# Reading a nanobody interface with a DUF4124 protein

The target is a DUF4124 domain-containing protein from Hydrogenophaga, and the binder is a 120-residue nanobody.

Target sequence: MHTRSLAPLLFALALLGAGAPANAADAPPAGAPDIWRWTDRFGHLHYTPKIDIPPERRAFAEPASAPLPPGTTACDAAWNRYRANQACFDAFRVVGGGLKPDAFRYCQELPQPQPCR

Starting nanobody: QVQLQESGGGLVQPGGSLRLSCTASESLSSLYAMGWYRQISGKERELVARINIRKGATDYSDSVKGRFTITRDNTKNTVYLQMNSLKRGDTAVYYCNALKFRYGEFKNIWGQGTQVTVSS

Here is the predicted structure of the unmutated complex.
Amino acid sequence: MHTRSLAPLLFALALLGAGAPANAADAPPAGAPDIWRWTDRFGHLHYTPKIDIPPERRAFAEPASAPLPPGTTACDAAWNRYRANQACFDAFRVVGGGLKPDAFRYCQELPQPQPCR
Amino acid sequence: QVQLQESGGGLVQPGGSLRLSCTASESLSSLYAMGWYRQISGKERELVARINIRKGATDYSDSVKGRFTITRDNTKNTVYLQMNSLKRGDTAVYYCNALKFRYGEFKNIWGQGTQVTVSS
Repeated sequence: MHTRSLAPLLFALALLGAGAPANAADAPPAGAPDIWRWTDRFGHLHYTPKIDIPPERRAFAEPASAPLPPGTTACDAAWNRYRANQACFDAFRVVGGGLKPDAFRYCQELPQPQPCR
Repeated sequence: QVQLQESGGGLVQPGGSLRLSCTASESLSSLYAMGWYRQISGKERELVARINIRKGATDYSDSVKGRFTITRDNTKNTVYLQMNSLKRGDTAVYYCNALKFRYGEFKNIWGQGTQVTVSS
């Protein structure tokens, strides 16, 4: 009964979920904004919803929940989750800086991790 | 910590070709991405071509699409930039780049740079 590659994107995330290596990113809650990590043409890192990625950069980009490279520490994984979560909240920001109430329905409040050594 | 060793730059006539190489001091699998940026005199360093190591997906600037090709050899920890149909506007210092997720962020690691000059 396990997922076969014919399933929707939701089943693709399930293929990564159970038994993942310690450095795998957590999947976002259902209904949350689709946050991706990517770098612009100058090499600067961004976490944004997929729709905000310039089209020419999308094939290179990955979901923030995608696996980090082998050898990534737990500290690095925590920072990836934190930044993705901050971008989730930013997706609910209104002009003038306030947050739409739905942010707390879809985004998790996470403490900022300690600096990695 | 990761070291990048570049080679292959030089002087070439317009319409000519060059191939750049960059070898990483560790397995490519530990890196998020590798690629090439260039700095044209008086301008900011800008993307030329890069490859996502996990996905194999490539990313090219519009100015080089169809003329430049990035490839990799995982067994040699090396990426290559084949540059064809070179134009005078391609004259720049070309830097190998690697992205590694370290210390809670994607860190850019740079080579020393190699000069490419397109002139008749």

Residues are numbered sequentially along each chain, not by an antibody scheme. All structures and binding effects here are computed, and none is an experimental measurement.

At the start, the binder's CDR1 and CDR2 loops gather around the target's Phe60, with charged partners Arg57 and Glu62 nearby. Its framework meets the target's Arg41 to Gly43, while CDR3 reaches the target's Leu45 and helical residues Asp76, Asn80 and Arg83. Each step alters the working design, the best one so far.

## Step 1

Problem: The binder's CDR3 Phe106 rests against the target's Arg37 and Leu45. What follows from changing Phe106 to Tyr?

Solution: Computed binding goes down, so Phe stays. Tyr keeps both contacts and adds a hydrogen bond to the target's Arg37. The contacts do not explain the loss, though partly burying a hydroxyl may cost more than the bond returns.

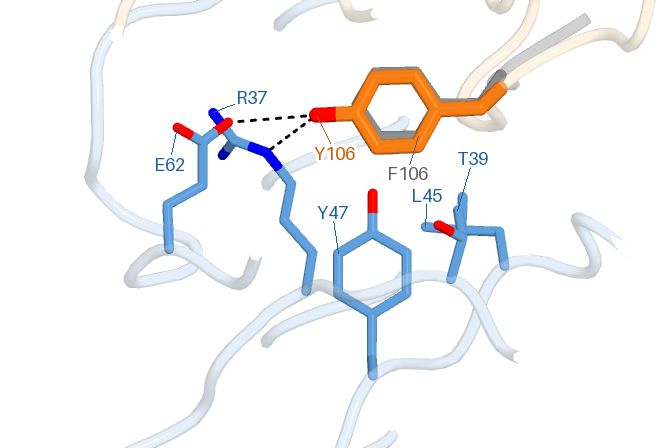
Phe106 to Tyr near the target's Arg37 and Leu45, with the old side chain gray, the new one orange and target residues blue. Throughout, dashed lines are the polar contacts of just the one model drawn; only those that persist from model to model count as bonds in the text.

## Step 2

Problem: The binder's Leu31 (CDR1) grazes the target's Pro69, Tyr32 (CDR1) hydrogen-bonds to its Glu62, and Lys55 (CDR2) bonds to its Ala59 and Ala61 backbone. What about Leu31 to Ala, Tyr32 to Lys and Lys55 to Glu together?

Solution: The set is expected to reduce affinity sharply and is dropped. No reliable complex emerges. Glu cannot donate hydrogen bonds as Lys does, which may matter, but no change is isolated.

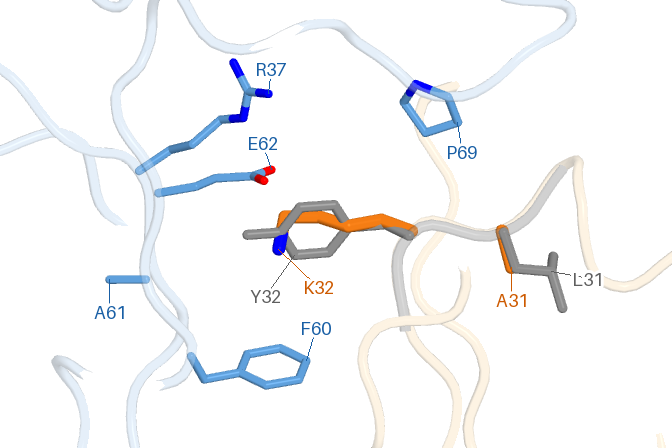
Tyr32 to Lys and Leu31 to Ala, with the target's Glu62 and Pro69.

## Step 3

Problem: The backbone of the binder's CDR3 Gly104 hydrogen-bonds to the target's Asp76 and Arg83. How does Gly104 to Ile fare?

Solution: Computed binding hardly moves, and Gly stays. Ile keeps only the Arg83 bond, while the binder's Arg102 gains a salt bridge to the target's Asp76. Gains and losses across the interface seem to cancel.

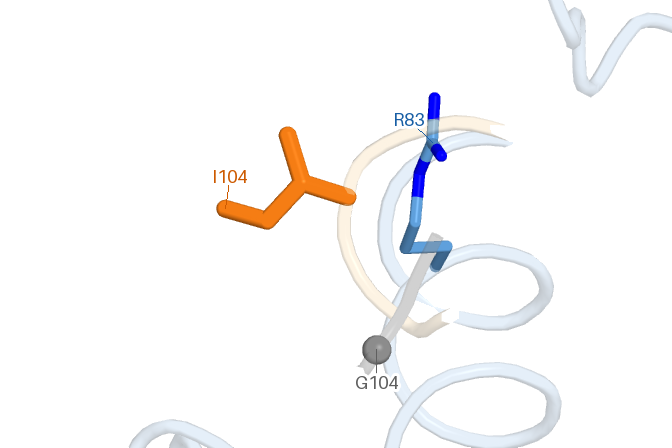
Gly104 to Ile beside the target's Arg83, with the old binder laid onto the new pose.

## Step 4

Problem: The binder's CDR2 Ile51 only brushes the target's Phe60. What does Ile51 to Gly do?

Solution: It is expected to reduce affinity and is not kept. The faint contact persists, but the binder's Asn52 loses its hydrogen bond to the target's Phe60 backbone. Ile probably braces the loop, which flexible Gly would loosen.

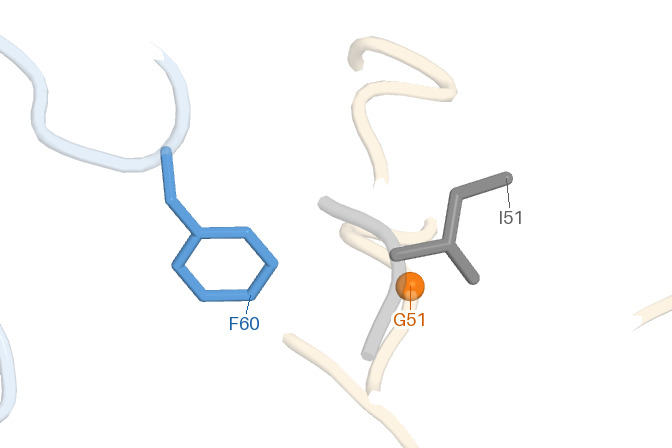
Ile51 to Gly near the target's Phe60.

## Step 5

Problem: The binder's Tyr32 leans on the target's Glu62 and hydrogen-bonds to it. What happens on changing Tyr32 to Arg?

Solution: Computed binding goes down, and the change is discarded. Arg forms a salt bridge with the target's Glu62 but approaches its positive Arg37. The binder's Arg50, Asn52 and Lys55 also lose hydrogen bonds, so repulsion and a disturbed CDR2 may outweigh the bridge.

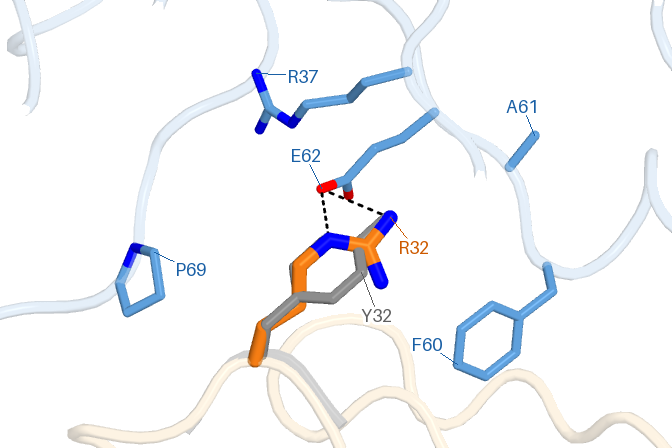
Tyr32 to Arg, with the target's Arg37 and Glu62.

## Step 6

Problem: The binder's CDR2 Arg54 forms a salt bridge with the target's Glu62. What is the effect of Arg54 to Lys?

Solution: Lys is expected to reduce affinity, so Arg remains. The bridge disappears, leaving a glancing contact with the target's Pro67, and the binder's Asn52 loses its bond to the target's Phe60 backbone. Arginine's reach and broad charged tip seem to matter beyond charge alone.

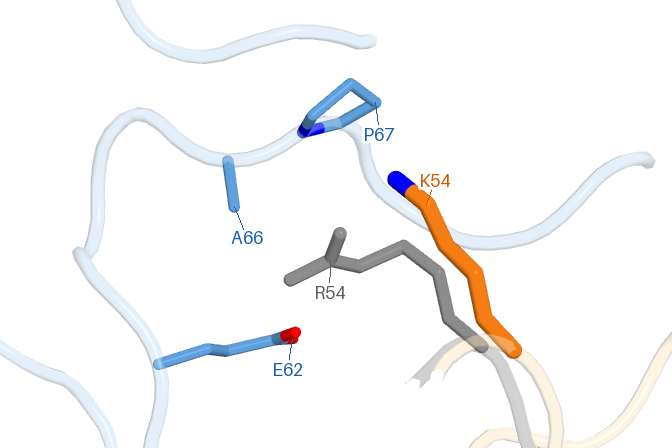
Arg54 to Lys, with the target's Glu62 and Pro67.

## Step 7

Problem: The binder's CDR3 Phe101 lies against the target's Asp76 and Asn80. How does Phe101 to Lys compare?

Solution: Computed binding falls steeply and Lys is rejected. The model cannot place this variant with confidence. Despite the nearby acid, the site probably favors a broad ring over a thin, charged chain.

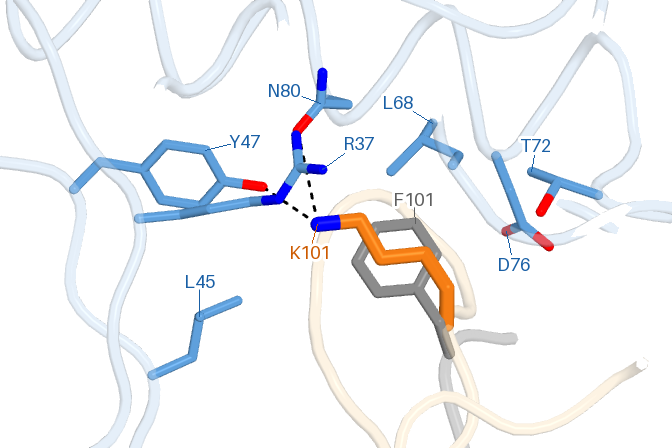
Phe101 to Lys, with the target's Leu68, Asp76 and Asn80.

## Step 8

Problem: At the same spot, against the target's Asp76 and Asn80, what comes of changing the binder's Phe101 to His?

Solution: The change is expected to reduce affinity, and Phe stays. His still meets the target's Asp76 but no longer its Asn80. A smaller, more polar ring likely covers this surface less well.

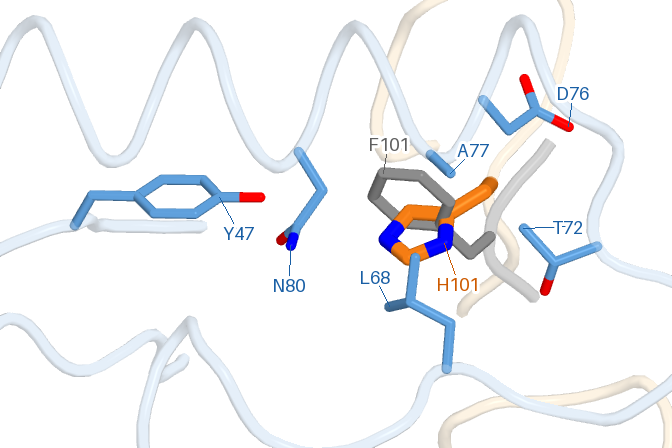
Phe101 to His beside the target's Asp76 and Asn80.

## Step 9

Problem: The binder's CDR2 Asp59 pairs with the target's Arg57 and touches its Phe60. Binder residues Tyr32 and Phe106 meet the target's Glu62 and Arg37/Leu45, respectively. What do Tyr32 to Ala, Asp59 to Asn and Phe106 to Tyr do together?

Solution: Computed binding drops heavily, and none is kept. There is no trustworthy pose to inspect. Neutral Asn cannot form a salt bridge, and Tyr106 was unfavorable alone, but the blame cannot be apportioned.

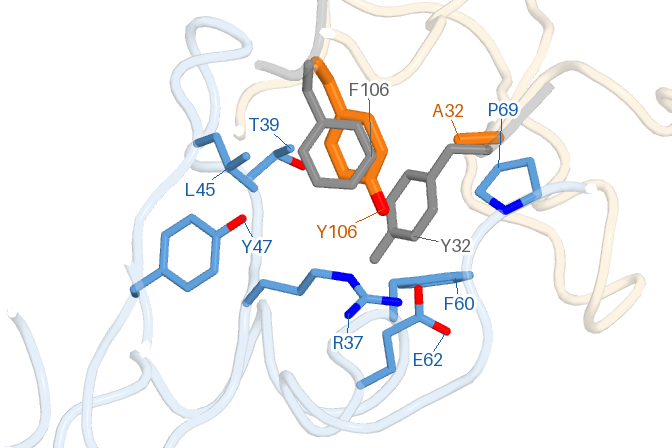
Phe106 to Tyr and Tyr32 to Ala, with the target's Arg37, Leu45 and Glu62.

## Step 10

Problem: The binder's Gly104 holds the target's Asp76 and Arg83 through its backbone. What results from Gly104 to Glu?

Solution: Expected affinity is about the same, so Gly remains. Glu retains those bonds, touches the target's Trp79, Pro115 and Cys116, and bonds to the Cys116 backbone. The binder's Tyr103 loses the target's Arg117. As with Ile, the side chain seems to bring little net benefit.

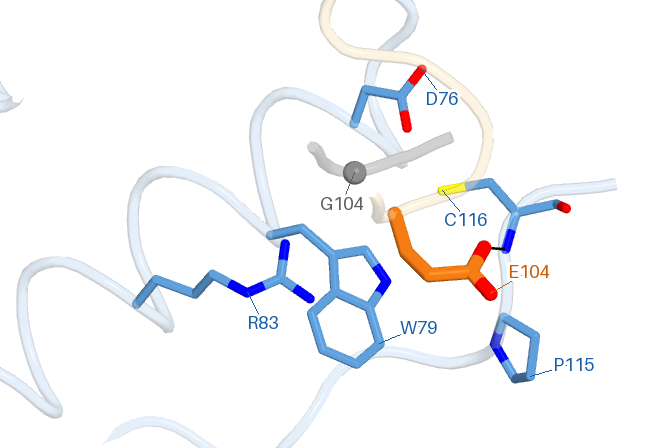
Gly104 to Glu, with the target's Trp79, Arg83 and Cys116.

## Step 11

Problem: The binder's CDR1 Ala33 sits against the target's Phe60. What happens with Ala33 to Met?

Solution: Met is expected to reduce affinity greatly and is discarded. The docking becomes uncertain. A long side chain plausibly crowds the space that the target's ring occupies.

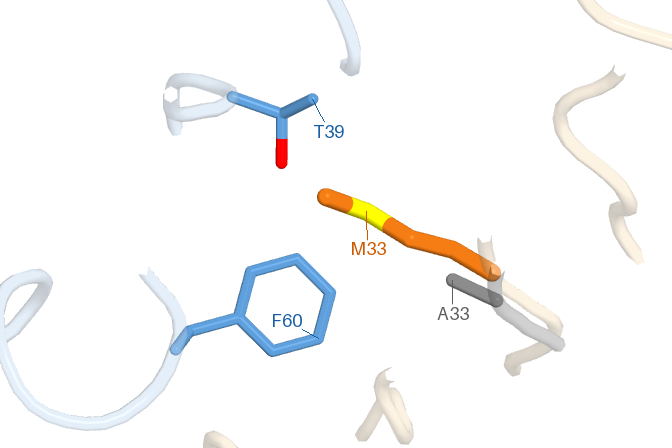
Ala33 to Met, with the target's Thr39 and Phe60.

## Step 12

Problem: The binder's CDR2 Asn52 touches the target's Phe60 and hydrogen-bonds to that residue's backbone and to Glu62. How does Asn52 to Ile fare?

Solution: Computed binding goes far down, so Asn stays. No dependable complex is found. Ile is similar in size but its side chain cannot hydrogen-bond, which probably leaves polar target groups unsatisfied.

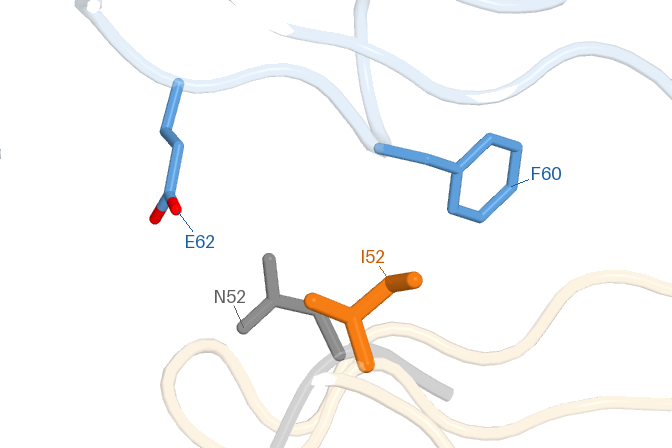
Asn52 to Ile beside the target's Phe60 and Glu62.

## Step 13

Problem: The binder's Tyr32 still contacts and hydrogen-bonds to the target's Glu62. What does Tyr32 to Ser do?

Solution: It is expected to enhance affinity and enters the working design. Ser gives up Glu62 and only skims the target's Pro69, while the binder's Glu46 gains contact with the target's Phe42. The contacts offer little explanation, though a small side chain may ease crowding. The earlier Ala came with other changes, so it does not test that idea.

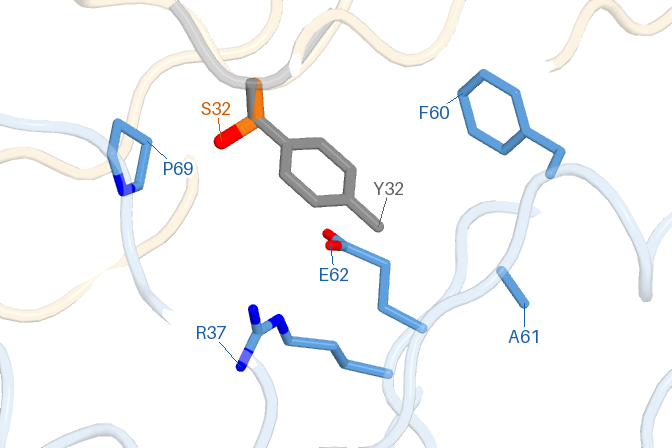
Tyr32 to Ser, with the target's Glu62 and Pro69.

## Step 14

Problem: In the binder's CDR2, Ile51 and Ala57 lightly touch the target's Phe60, and Ala57 also grazes its Ala59. The binder's Gly104 bonds to the target's Asp76 and Arg83. What follows from Ile51 to Pro, Ala57 to Gln and Gly104 to Ala?

Solution: Computed binding declines sharply, and all are dropped. The pose is unreliable. Pro may distort the start of CDR2, and position 104 has tolerated larger residues, but the cause is not isolated.

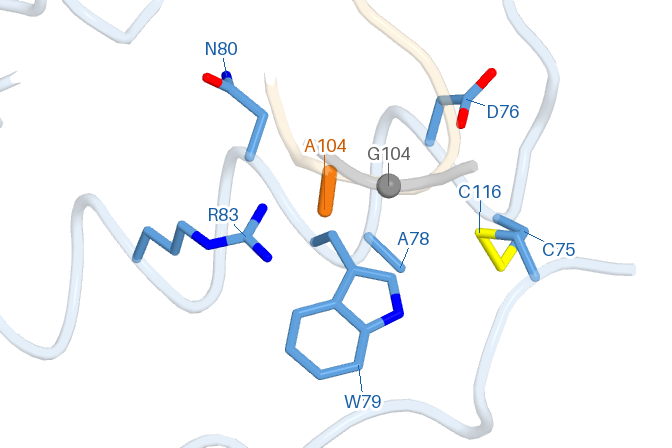
Gly104 to Ala near the target's Asp76 and Arg83, with the variant laid onto the earlier design's pose.

## Step 15

Problem: In the working design, the binder's Phe101 touches the target's Leu68, Thr72, Asp76 and Asn80. What is the effect of Phe101 to Trp?

Solution: Computed binding goes up, and Trp is carried forward. It meets the same residues, though the binder's Arg50 loses some packing against the target's Thr39. The larger ring probably fills the site better, consistent with the poorer showing of His and Lys.

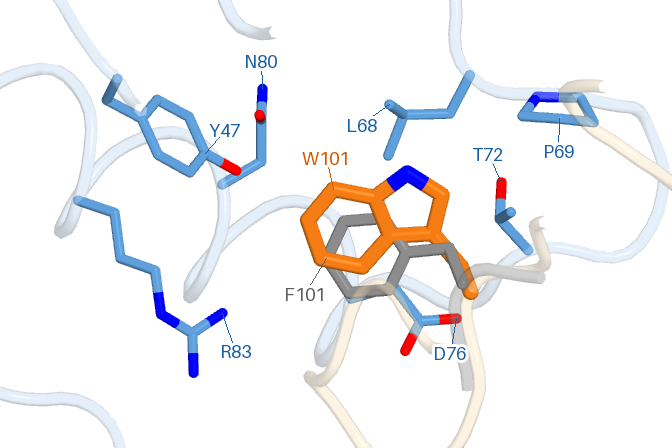
Phe101 to Trp among the target's Leu68, Thr72, Asp76 and Asn80.

## Step 16

Problem: With Ser32 and Trp101 in place, the binder's Arg54 bridges to the target's Glu62 and rests on its Pro67. How does Arg54 to Lys fare now?

Solution: It is expected to reduce affinity severely, and Arg stays. No credible docking remains. With Tyr32 gone, the grip on the target's Glu62 may depend more heavily on this arginine.

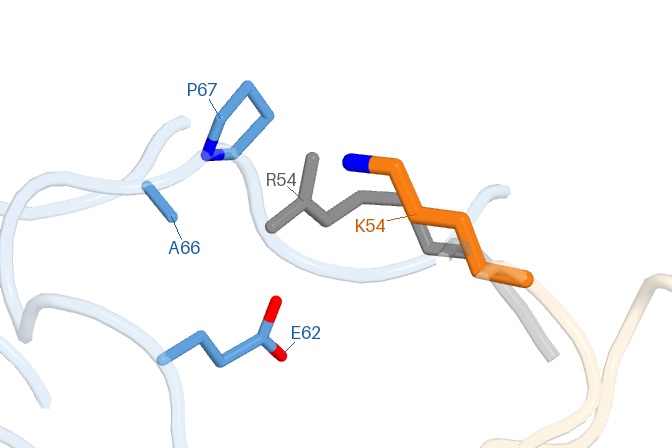
Arg54 to Lys, with the target's Glu62, Ala66 and Pro67.

## Step 17

Problem: The binder's Ala33 touches the target's Phe60, its CDR3 Arg102 grazes the target's Asp76, and its Phe106 meets the target's Arg37 and Leu45. What about Ala33 to Val, Arg102 to Ala and Phe106 to Leu?

Solution: Together they are expected to enhance affinity, and all join the working design. Val keeps the target's Phe60, Ala still grazes Asp76, and Leu retains only Leu45. The binder's Tyr37, Arg50 and Asn52 gain hydrogen bonds to the target's backbone, while its framework loses contacts with the target's Phe42 and Gly43. Compact Val may fit where Met seemingly could not, but no single change can be credited.

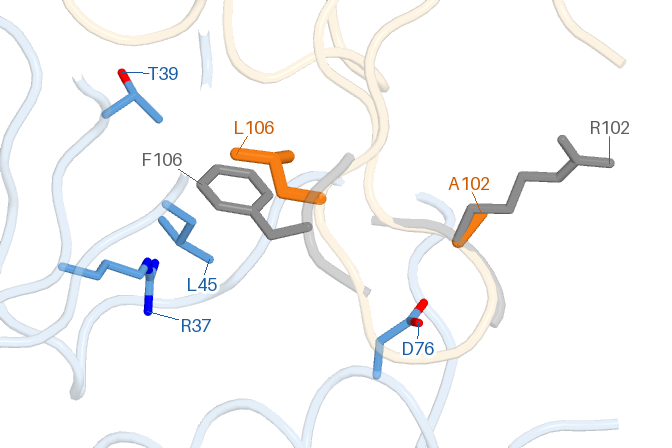
Phe106 to Leu and Arg102 to Ala, with the target's Leu45 and Asp76.

## Step 18

Problem: The binder's CDR2 Arg50 hydrogen-bonds to the target's Thr39 and Asp40 and touches its Phe60, close to its positive Arg57. What does Arg50 to Leu do?

Solution: Computed binding is essentially unchanged, so Arg remains. Leu keeps only the contact with the target's Phe60. Relief from charge repulsion may offset the lost hydrogen bonds.

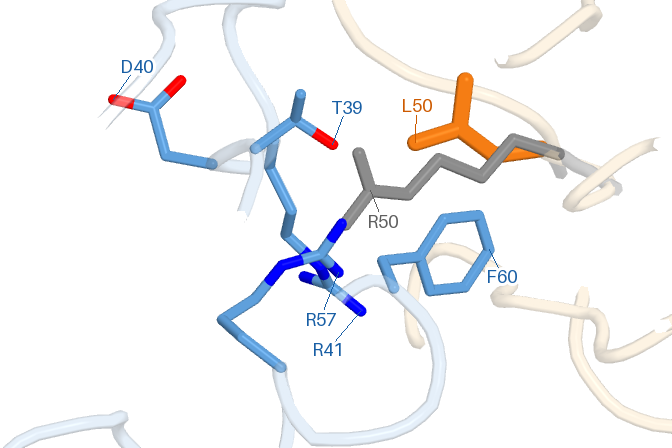
Arg50 to Leu, with the target's Thr39, Asp40, Arg57 and Phe60.

## The resulting design

The best design comes from step 17 and carries Tyr32 to Ser, Ala33 to Val, Phe101 to Trp, Arg102 to Ala and Phe106 to Leu. Its computed binding is far above the start's, and its interface is modelled with confidence.

Final nanobody: QVQLQESGGGLVQPGGSLRLSCTASESLSSLSVMGWYRQISGKERELVARINIRKGATDYSDSVKGRFTITRDNTKNTVYLQMNSLKRGDTAVYYCNALKWAYGELKNIWGQGTQVTVSS

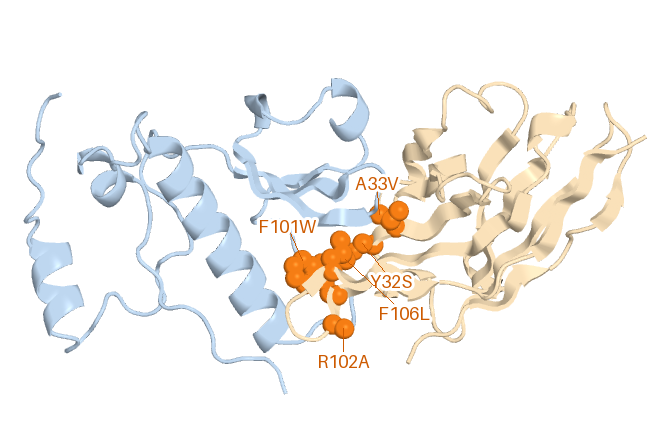
The final complex, with the target pale blue, the binder pale orange and the changed side chains as orange spheres.

## What this target wants

Around the target's Phe60, the predictions favor a compact residue at binder position 33, hydrogen-bonding Asn52 and Ile51 as a likely loop support. They favor Arg54 opposite the target's Glu62, and Ser over Tyr or Arg at binder position 32. The binder's Asp59 and Lys55 retain polar contacts with the target's Arg57 and Ala61, though neither is tested alone.

In CDR3, the predictions favor a large aromatic at 101, with Trp spanning the target's Leu68, Thr72, Asp76 and Asn80. Nonpolar Leu106 covers the target's Leu45, and the backbone of binder residues 103 and 104 holds its Asp76 and Arg83. Positions 104 and 50 tolerate the single changes tried, without computed gain.

In the binder, the predictions argue against Met33, Gly51, Ile52, Lys54, Tyr106, and Lys or His at 101. An added hydrogen bond or salt bridge does not by itself raise computed binding, and fit appears to matter at least as much.